The target is a 3D domain-containing protein from Bacillaceae.

Target sequence: MKKSLLTIATSIMLMLGISSGASAASNTYKVITVSASAYTLNFAHCKGITATGINLKKNPNLKVISVDPRVIKLGTKVYVPGYGYAIAGDTGGAIKGNKIDLFMSSEKAARNWGRKTIKIQILK

Starting nanobody (VHH) sequence: DVQLVESGGGLVQPGGSLRLSCAASESGVRLNQMAWYRQGPGEQRELVAVIINEDDTMYADSVKGRFTISRDNAKNMVYLLMSNLRPEDTAVYYCNRFATGPWGQGTQVTVSS

Co-folded model of the target and the binder:
């Protein structure tokens, strides 16, 4: 698992970093303040497939957030301080307004995150 | 609504390569957030790759380093280059906008020795 993640993607990531370093700031559409919580899959959520078709069980390391689609459209890339770049790939019944929920594979990481009011960058 | 037509599937040996193509039937369609999905036997359709722009991609863990999603806006095409194919890559492959929409017929990829 770790070895396959490092080999080929490394050179692409370096090229993207060089060519798009300045454009990351130019790609920011806006900054919004949100209440950000975190969630994991537990055994009560045995499917783990998001509203956009992401299989979280098979992809525990993907950075995916639940959003209110009226505030952050599904498919939007965001930067979340302390979590990283993520895609708006899910929804939730309790995730409305300026509220997001960060997918994490570790229960400990999710508990340590807690709930924070943060500014996130909406990219595009 | 926009029609998306997948092509390029086929039968290939393990370790082989294929390039899938996704054509939008209407000009003027925005292809900003295009994705490839697949549905294997007895499985739910699930994301394989998404391209937000030329520099922003995300891949399912099982295909990282083997598959490459790309876009040609001049031709209104999205591609999935699949390398080092494995039997577990056998599925019907679909392209779509990432935030979902109507599904096409897909293109069958079969990896078998």
């Amino acid at each position: 698992m770790k070895k396959s993640l490092l080999t080929i993607a490394t050179s692409i990531m370096l090229m993207l970093g060089i060519s798009s370093g300045a454009s990351a700031a130019s790609n920011t559409y806006k900054v919004i303040t949100v209440s950000a919580s975190a969630y994991t899959l537990n055994f009560a959520h045995c499917k783990g497939i998001t509203a956009t078709g992401i299989n979280l069980k098979k992809n525990p390391n993907l950075k995916v957030i639940s959003v209110d689609p009226r505030v952050i459209k599904l498919g939007t890339k965001v930067y979340v301080p302390g979590y990283g770049y993520a895609i708006a790939g899910d929804t939730g019944g309790a995730i409305k307004g300026n509220k997001i929920d960060l997918f994490m594979s570790s229960e400990k990481a999710a508990r340590n995150w807690g709930r924070k009011t943060i500014k996130i960058q909406i990219l595009k | 609504d926009v029609q998306l037509v997948e092509s390029g599937g086929g039968l290939v040996q393990p370790g082989g390569s294929l390039r899938l193509s996704c054509a939008a039937s209407e000009s003027g369609v925005r292809l900003n957030q295009m994705a490839w999905y697949r549905q294997g036997p007895g499985e739910q359709r699930e994301l394989v790759a998404v391209i937000i722009n030329e520099d922003d991609t995300m891949y399912a863990d099982s295909v990282k380093g083997r598959f490459t999603i790309s876009r040609d806006n001049a031709k209104n095409m999205v591609y999935l280059l699949m390398s080092n194919l494995r039997p577990e890559d056998t599925a019907v492959y679909y392209c779509n906008r990432f935030a979902t929409g109507p599904w096409g017929q897909g293109t069958q990829v079969t990896v078998s020795s």

Nothing here is measured experimentally; all structures and binding effects are computational predictions.

Round 1. What does N to D at position 32, in the binder's CDR1, do?

Result: The substitution is predicted to be harmless. Neither the amide nor the acid keeps up a contact with the target, which probably explains why the added charge matters little. The starting design remains the parent sequence.

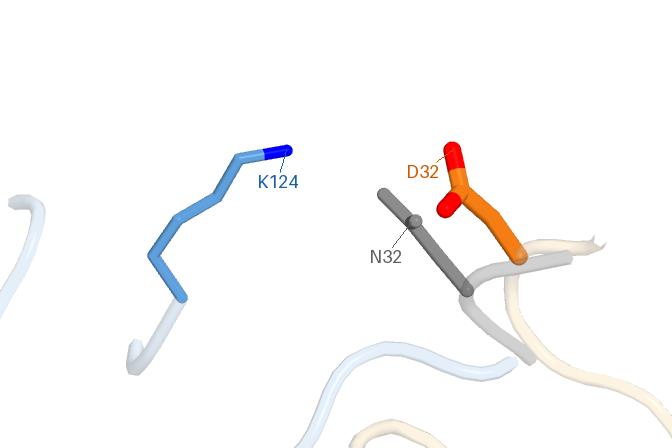
N to D at position 32 with target K124, showing the old side chain in gray, the new one in orange and the target in blue. Each close-up shows one of several predicted models, with close polar atoms joined by dashes; the text follows the consensus of the predictions, so the two can differ.

Round 2. How does the binder fare with F to I at position 98, in CDR3?

Result: This is computed to be strongly unfavorable and is dropped. F98 rests against target T52, G75 and I87, whereas the variant cannot be placed reliably on the target. A shorter, branched side chain may be unable to cover the same surface as the flat ring.

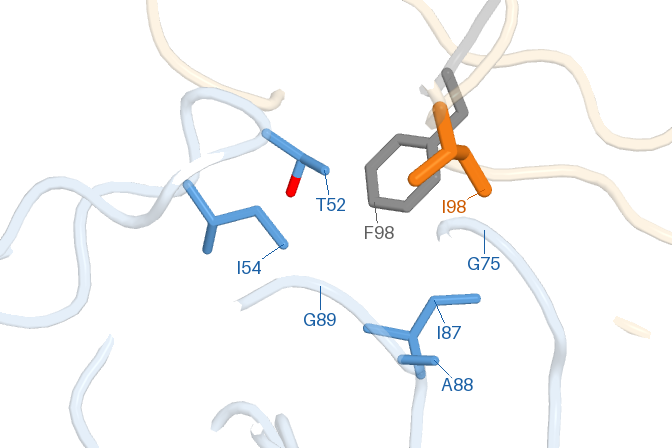
F to I at position 98, with target T52, I54, G75 and I87.

Round 3. What follows from I to E at position 52, in the binder's CDR2?

Result: It is predicted to be very harmful. I52 only grazes target G75 and I87, and glutamate does no more than graze those residues and K124. Binder E46, D56 and A99 lose their packing against target K58, K77 and L74, respectively. A charge beside the target's nonpolar I87 may unsettle the wider fit. Isoleucine stays.

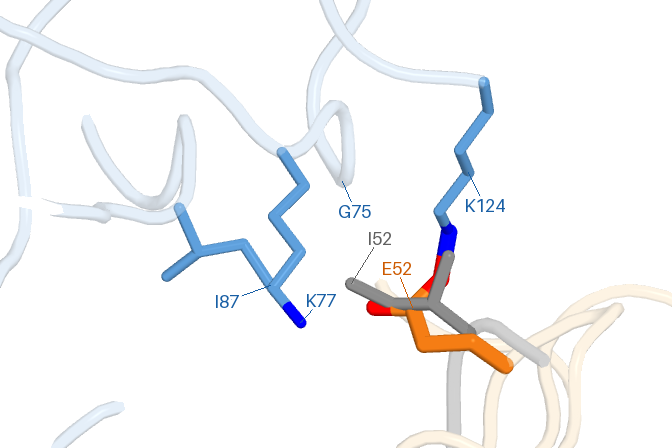
I to E at position 52, with target G75, K77, I87 and K124.

Round 4. What happens with F to Y at binder position 98?

Result: The change is computed to be highly unfavorable and is discarded. Tyrosine adds just a hydroxyl to the ring that lies on target T52, G75 and I87, yet no dependable binding arrangement emerges. The site may have little tolerance for extra length or polarity.

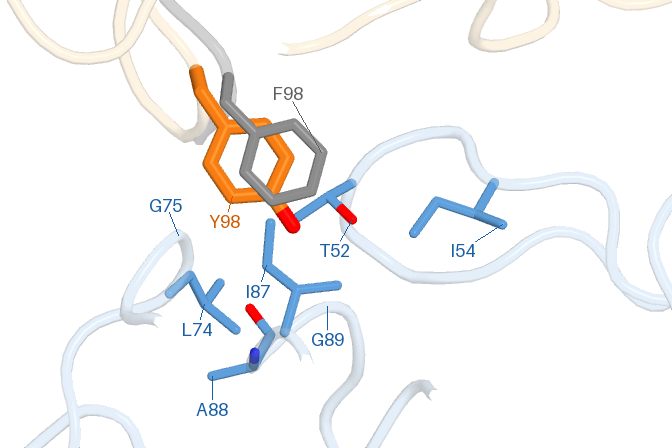
F to Y at position 98, with the variant laid onto the earlier design's pose beside target T52, L74, G75 and I87.

Round 5. What is the effect of A to I at position 99, in the binder's CDR3?

Result: Isoleucine is predicted to be very harmful, so alanine stays. The methyl group of A99 sits against target L74, while the variant's placement is uncertain. Although isoleucine is a natural chemical partner for leucine, there may be too little room for it.

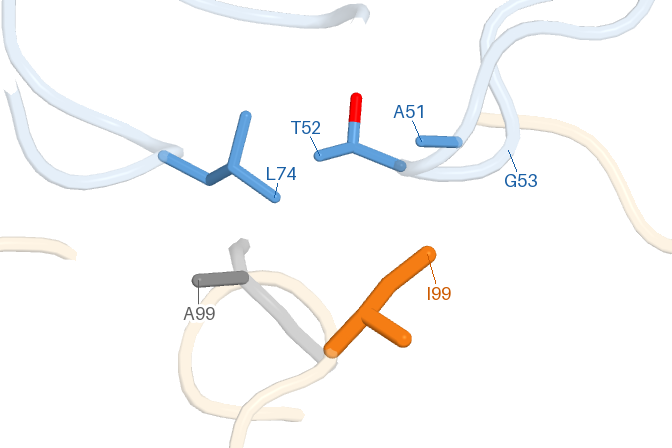
A to I at position 99, with target A51, T52, G53 and L74.

Round 6. How does D to N at position 56, in the binder's CDR2, turn out?

Result: It is computed to be neutral. D56 lies against target K77 and forms a salt bridge with it. Asparagine makes a hydrogen bond to the same lysine, and binder Q44 gains contact with target K47. These may offset the lost charge pair. The parent sequence is unchanged.

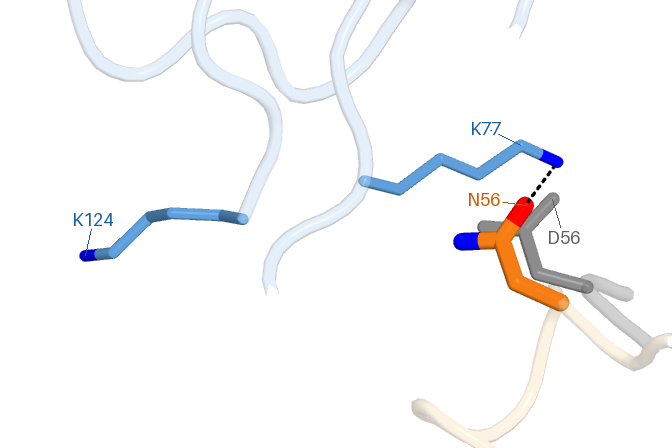
D to N at position 56, with target K77 and K124.

Round 7. What does F to P at binder position 98 do?

Result: Proline is predicted to be severely harmful and is not kept. The ring that meets target T52, G75 and I87 is gone, and the binder finds no convincing position. Proline also restricts the backbone, so it may reshape CDR3.

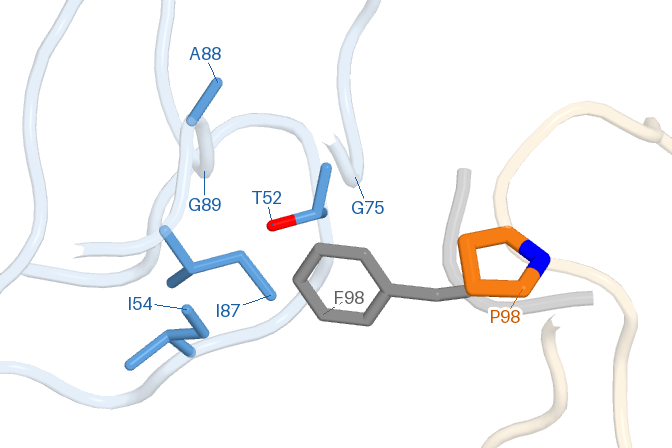
F to P at position 98, with the variant laid onto the earlier design's pose beside target T52, I54, G75 and I87.

Round 8. What comes of I to L at binder position 52?

Result: The substitution is predicted to be helpful. Where isoleucine only brushes target G75 and I87, leucine settles against I87, a strand residue. Nearby, binder E54 gains packing with target K124. The two isomers are similarly hydrophobic, so the benefit probably comes from shape, as leucine branches farther from the backbone. This variant becomes the parent sequence.

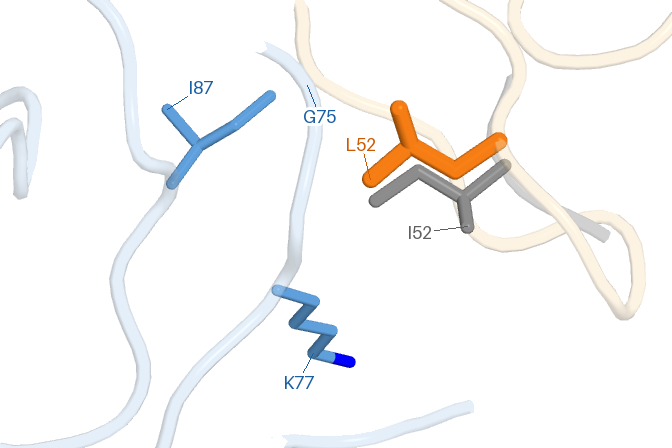
I to L at position 52, with target G75, K77 and I87.

Round 9. How does the binder respond to A to Q at position 99?

Result: This is computed to be strongly unfavorable. The binder adopts a different pose, exchanging alanine's contact with target L74 for glutamine's contacts with target L62 and K63 and hydrogen bonds to the backbone of K63 and Y85. These new bonds apparently do not repay the loss of the original fit. Alanine is retained.

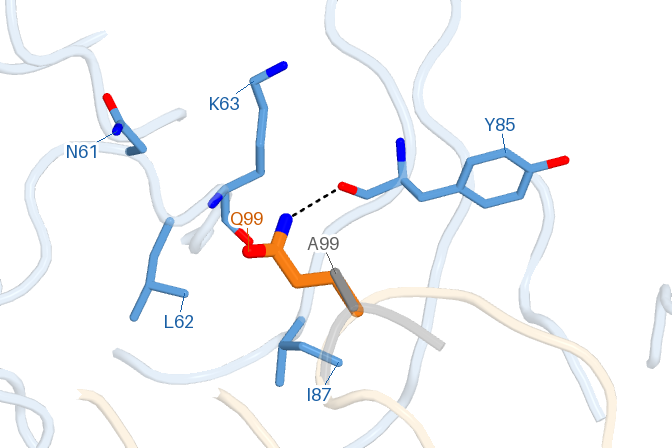
A to Q at position 99, with the old binder laid onto the new pose beside target L62, K63 and Y85.

Round 10. With L52 in the binder, what does F to Y at position 98 do?

Result: It is predicted to be very harmful. In this parent sequence, F98 touches target T52, I54, G75, I87 and G89. Tyrosine hydrogen-bonds to T52 and reaches target L74 but gives up I54 and G89. Binder A99 gains target T52, while binder E54 loses its packing with target K124. Accommodating the hydroxyl seems to shift the ring from its seat, and phenylalanine stays.

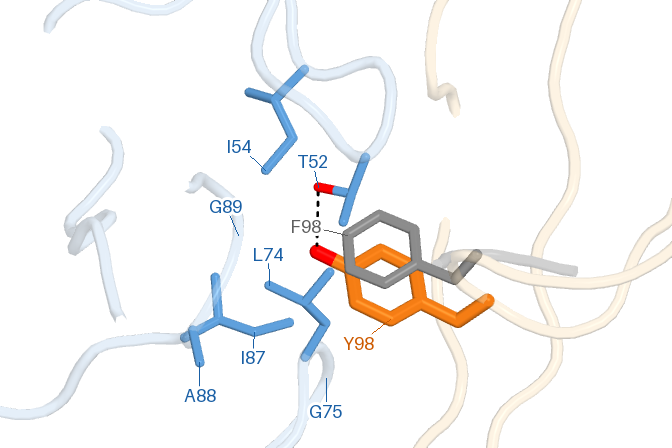
F to Y at position 98, with target T52, I54, L74, G75, I87 and G89.

Round 11. What happens with E to D at position 54, in the binder's CDR2?

Result: The change is computed to be unfavorable and is dropped. E54 lies along target K124 and forms a salt bridge with it, whereas aspartate pairs with target K77. Binder Q33 also loses its hydrogen bond to the backbone of target G75. Since the charge is unchanged, reach is the likely difference.

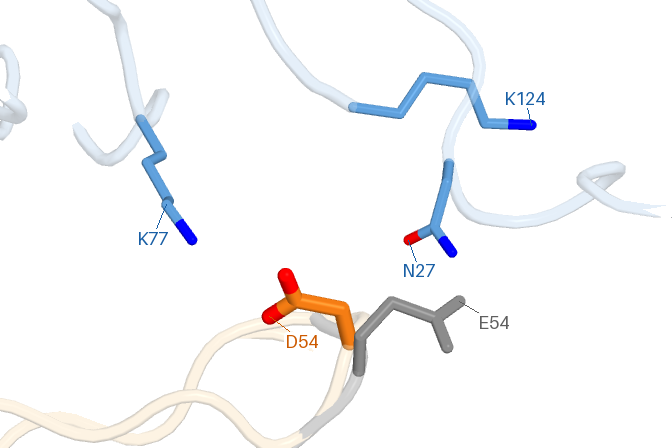
E to D at position 54, with target N27, K77 and K124.

Round 12. How does F to P at position 98 fare in the binder carrying L52?

Result: Proline is computed to be highly unfavorable and is set aside. No trustworthy pose replaces the one in which F98 spans target T52, I54, G75, I87 and G89. Leucine in CDR2 evidently cannot compensate.

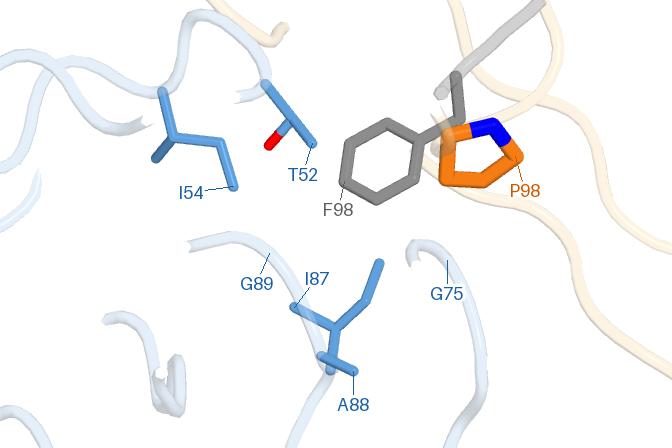
F to P at position 98, with target T52, I54, G75, I87 and G89.

Round 13. What follows from L to R at binder position 52?

Result: Arginine is predicted to be very harmful. Packing against target I87 gives way to a glancing contact with target K77. Binder Q33 loses its hydrogen bond to target G75, and binder F98 trades target I54 for L74, although binder A99 gains target T52. Together with the glutamate result, this suggests that neither charge suits the position. Leucine stays.

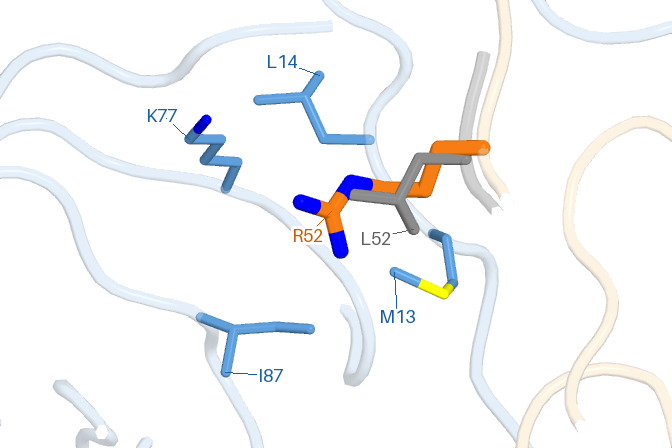
L to R at position 52, with the old binder laid onto the new pose beside target M13, L14, K77 and I87.

Round 14. What is the effect of F to L at binder position 98?

Result: It is computed to be strongly unfavorable and is not adopted. Leucine keeps target T52 and G75 but misses I54, I87 and G89. Binder A99 picks up target T52, while binder E46 and E54 lose packing with target N55 and K124, respectively. Hydrophobicity alone seems insufficient without the breadth of the ring.

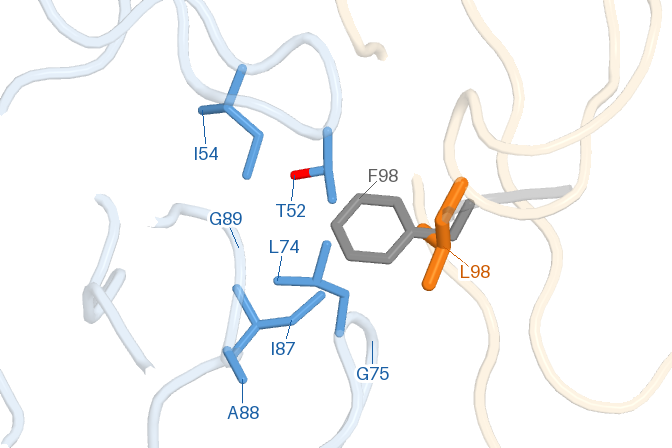
F to L at position 98, with target T52, I54, G75, I87 and G89.

Round 15. What comes of A to W at binder position 99?

Result: The substitution is predicted to be very harmful. Tryptophan keeps alanine's contact with target L74 and adds target T52, but packing is lost between binder E46 and target N55 and between binder E54 and target K124. Its bulk may lever other parts of the interface apart. The parent sequence keeps alanine.

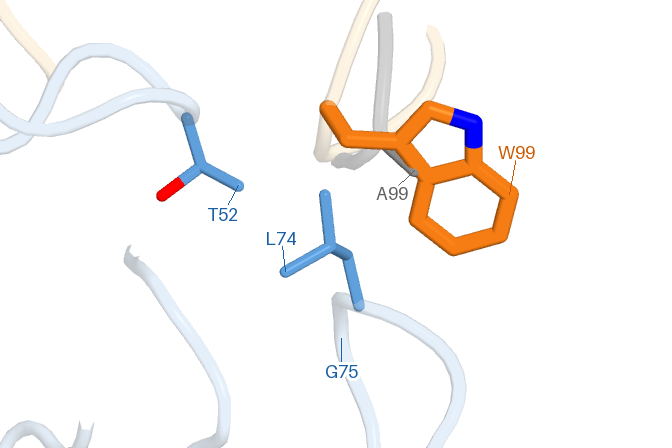
A to W at position 99, with target T52, L74 and G75.

Round 16. How does Q to T at position 33, in the binder's CDR1, turn out?

Result: Threonine is computed to be favorable. Both residues touch target G75 and hydrogen-bond to its backbone, so the gains appear elsewhere: binder L52, F98 and A99 add packing with target K77, L74 and T52, respectively. A shorter side chain making the same bond may let the neighboring loops draw closer. T33 joins L52 in the parent sequence.

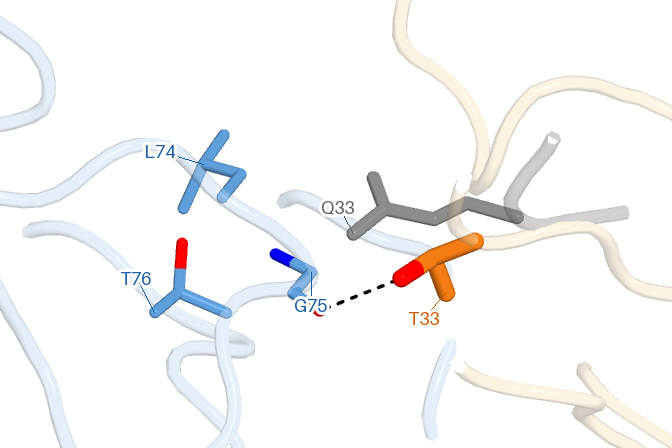
Q to T at position 33, with target L74, G75 and T76.

Round 17. What does M to I at position 58, in the binder's CDR2, do?

Result: This is predicted to be harmless. Methionine lies against target L62 and I87, while isoleucine retains only I87, which suggests that the L62 contact is dispensable here. With no clear gain, methionine stays.

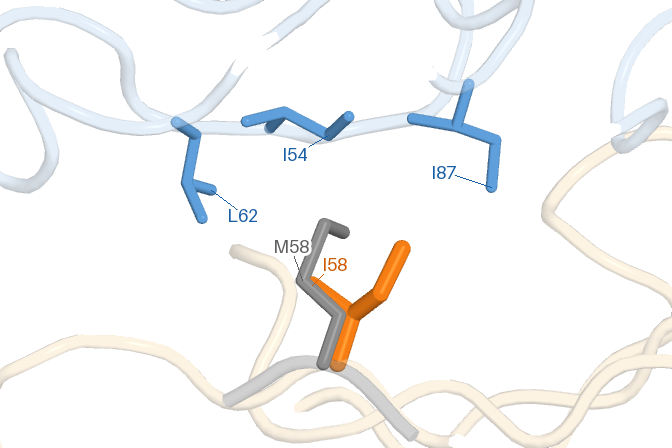
M to I at position 58, with target I54, L62 and I87.

The best design combines I to L at position 52 with Q to T at position 33, and is computed to be far more favorable than the start.

Final sequence: DVQLVESGGGLVQPGGSLRLSCAASESGVRLNTMAWYRQGPGEQRELVAVILNEDDTMYADSVKGRFTISRDNAKNMVYLLMSNLRPEDTAVYYCNRFATGPWGQGTQVTVSS

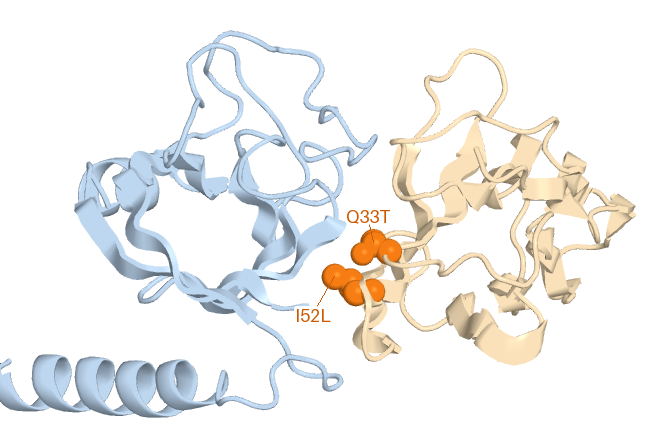
The whole final complex, with the target pale blue, the binder pale orange and the side chains that differ from the start as orange spheres.

The predictions favor a binder that fits closely around target G75 and I87. At binder position 98 they favor phenylalanine, which covers both residues along with target T52, I54, L74 and G89. Around it, they favor leucine at 52 against target I87 and K77, a short hydrogen-bonding threonine at 33 for the backbone of target G75, and a small alanine at 99.

Near the target's lysines, glutamate is preferred to aspartate at binder position 54, although in the final model it is binder N53 that meets target K124. Binder position 56 accepts aspartate or asparagine opposite target K77, and position 58 accepts methionine or isoleucine. The framework also contributes, with binder Y37, E46, L47 and D61 hydrogen-bonding to target T52, N55, G53 and N59, respectively, though no substitution tests their importance.

The predictions argue against charge at binder position 52, larger side chains at 99, and aliphatic residues, proline or even tyrosine at 98. A new local contact appears to be worth little when it disturbs the fit of the rest of the interface.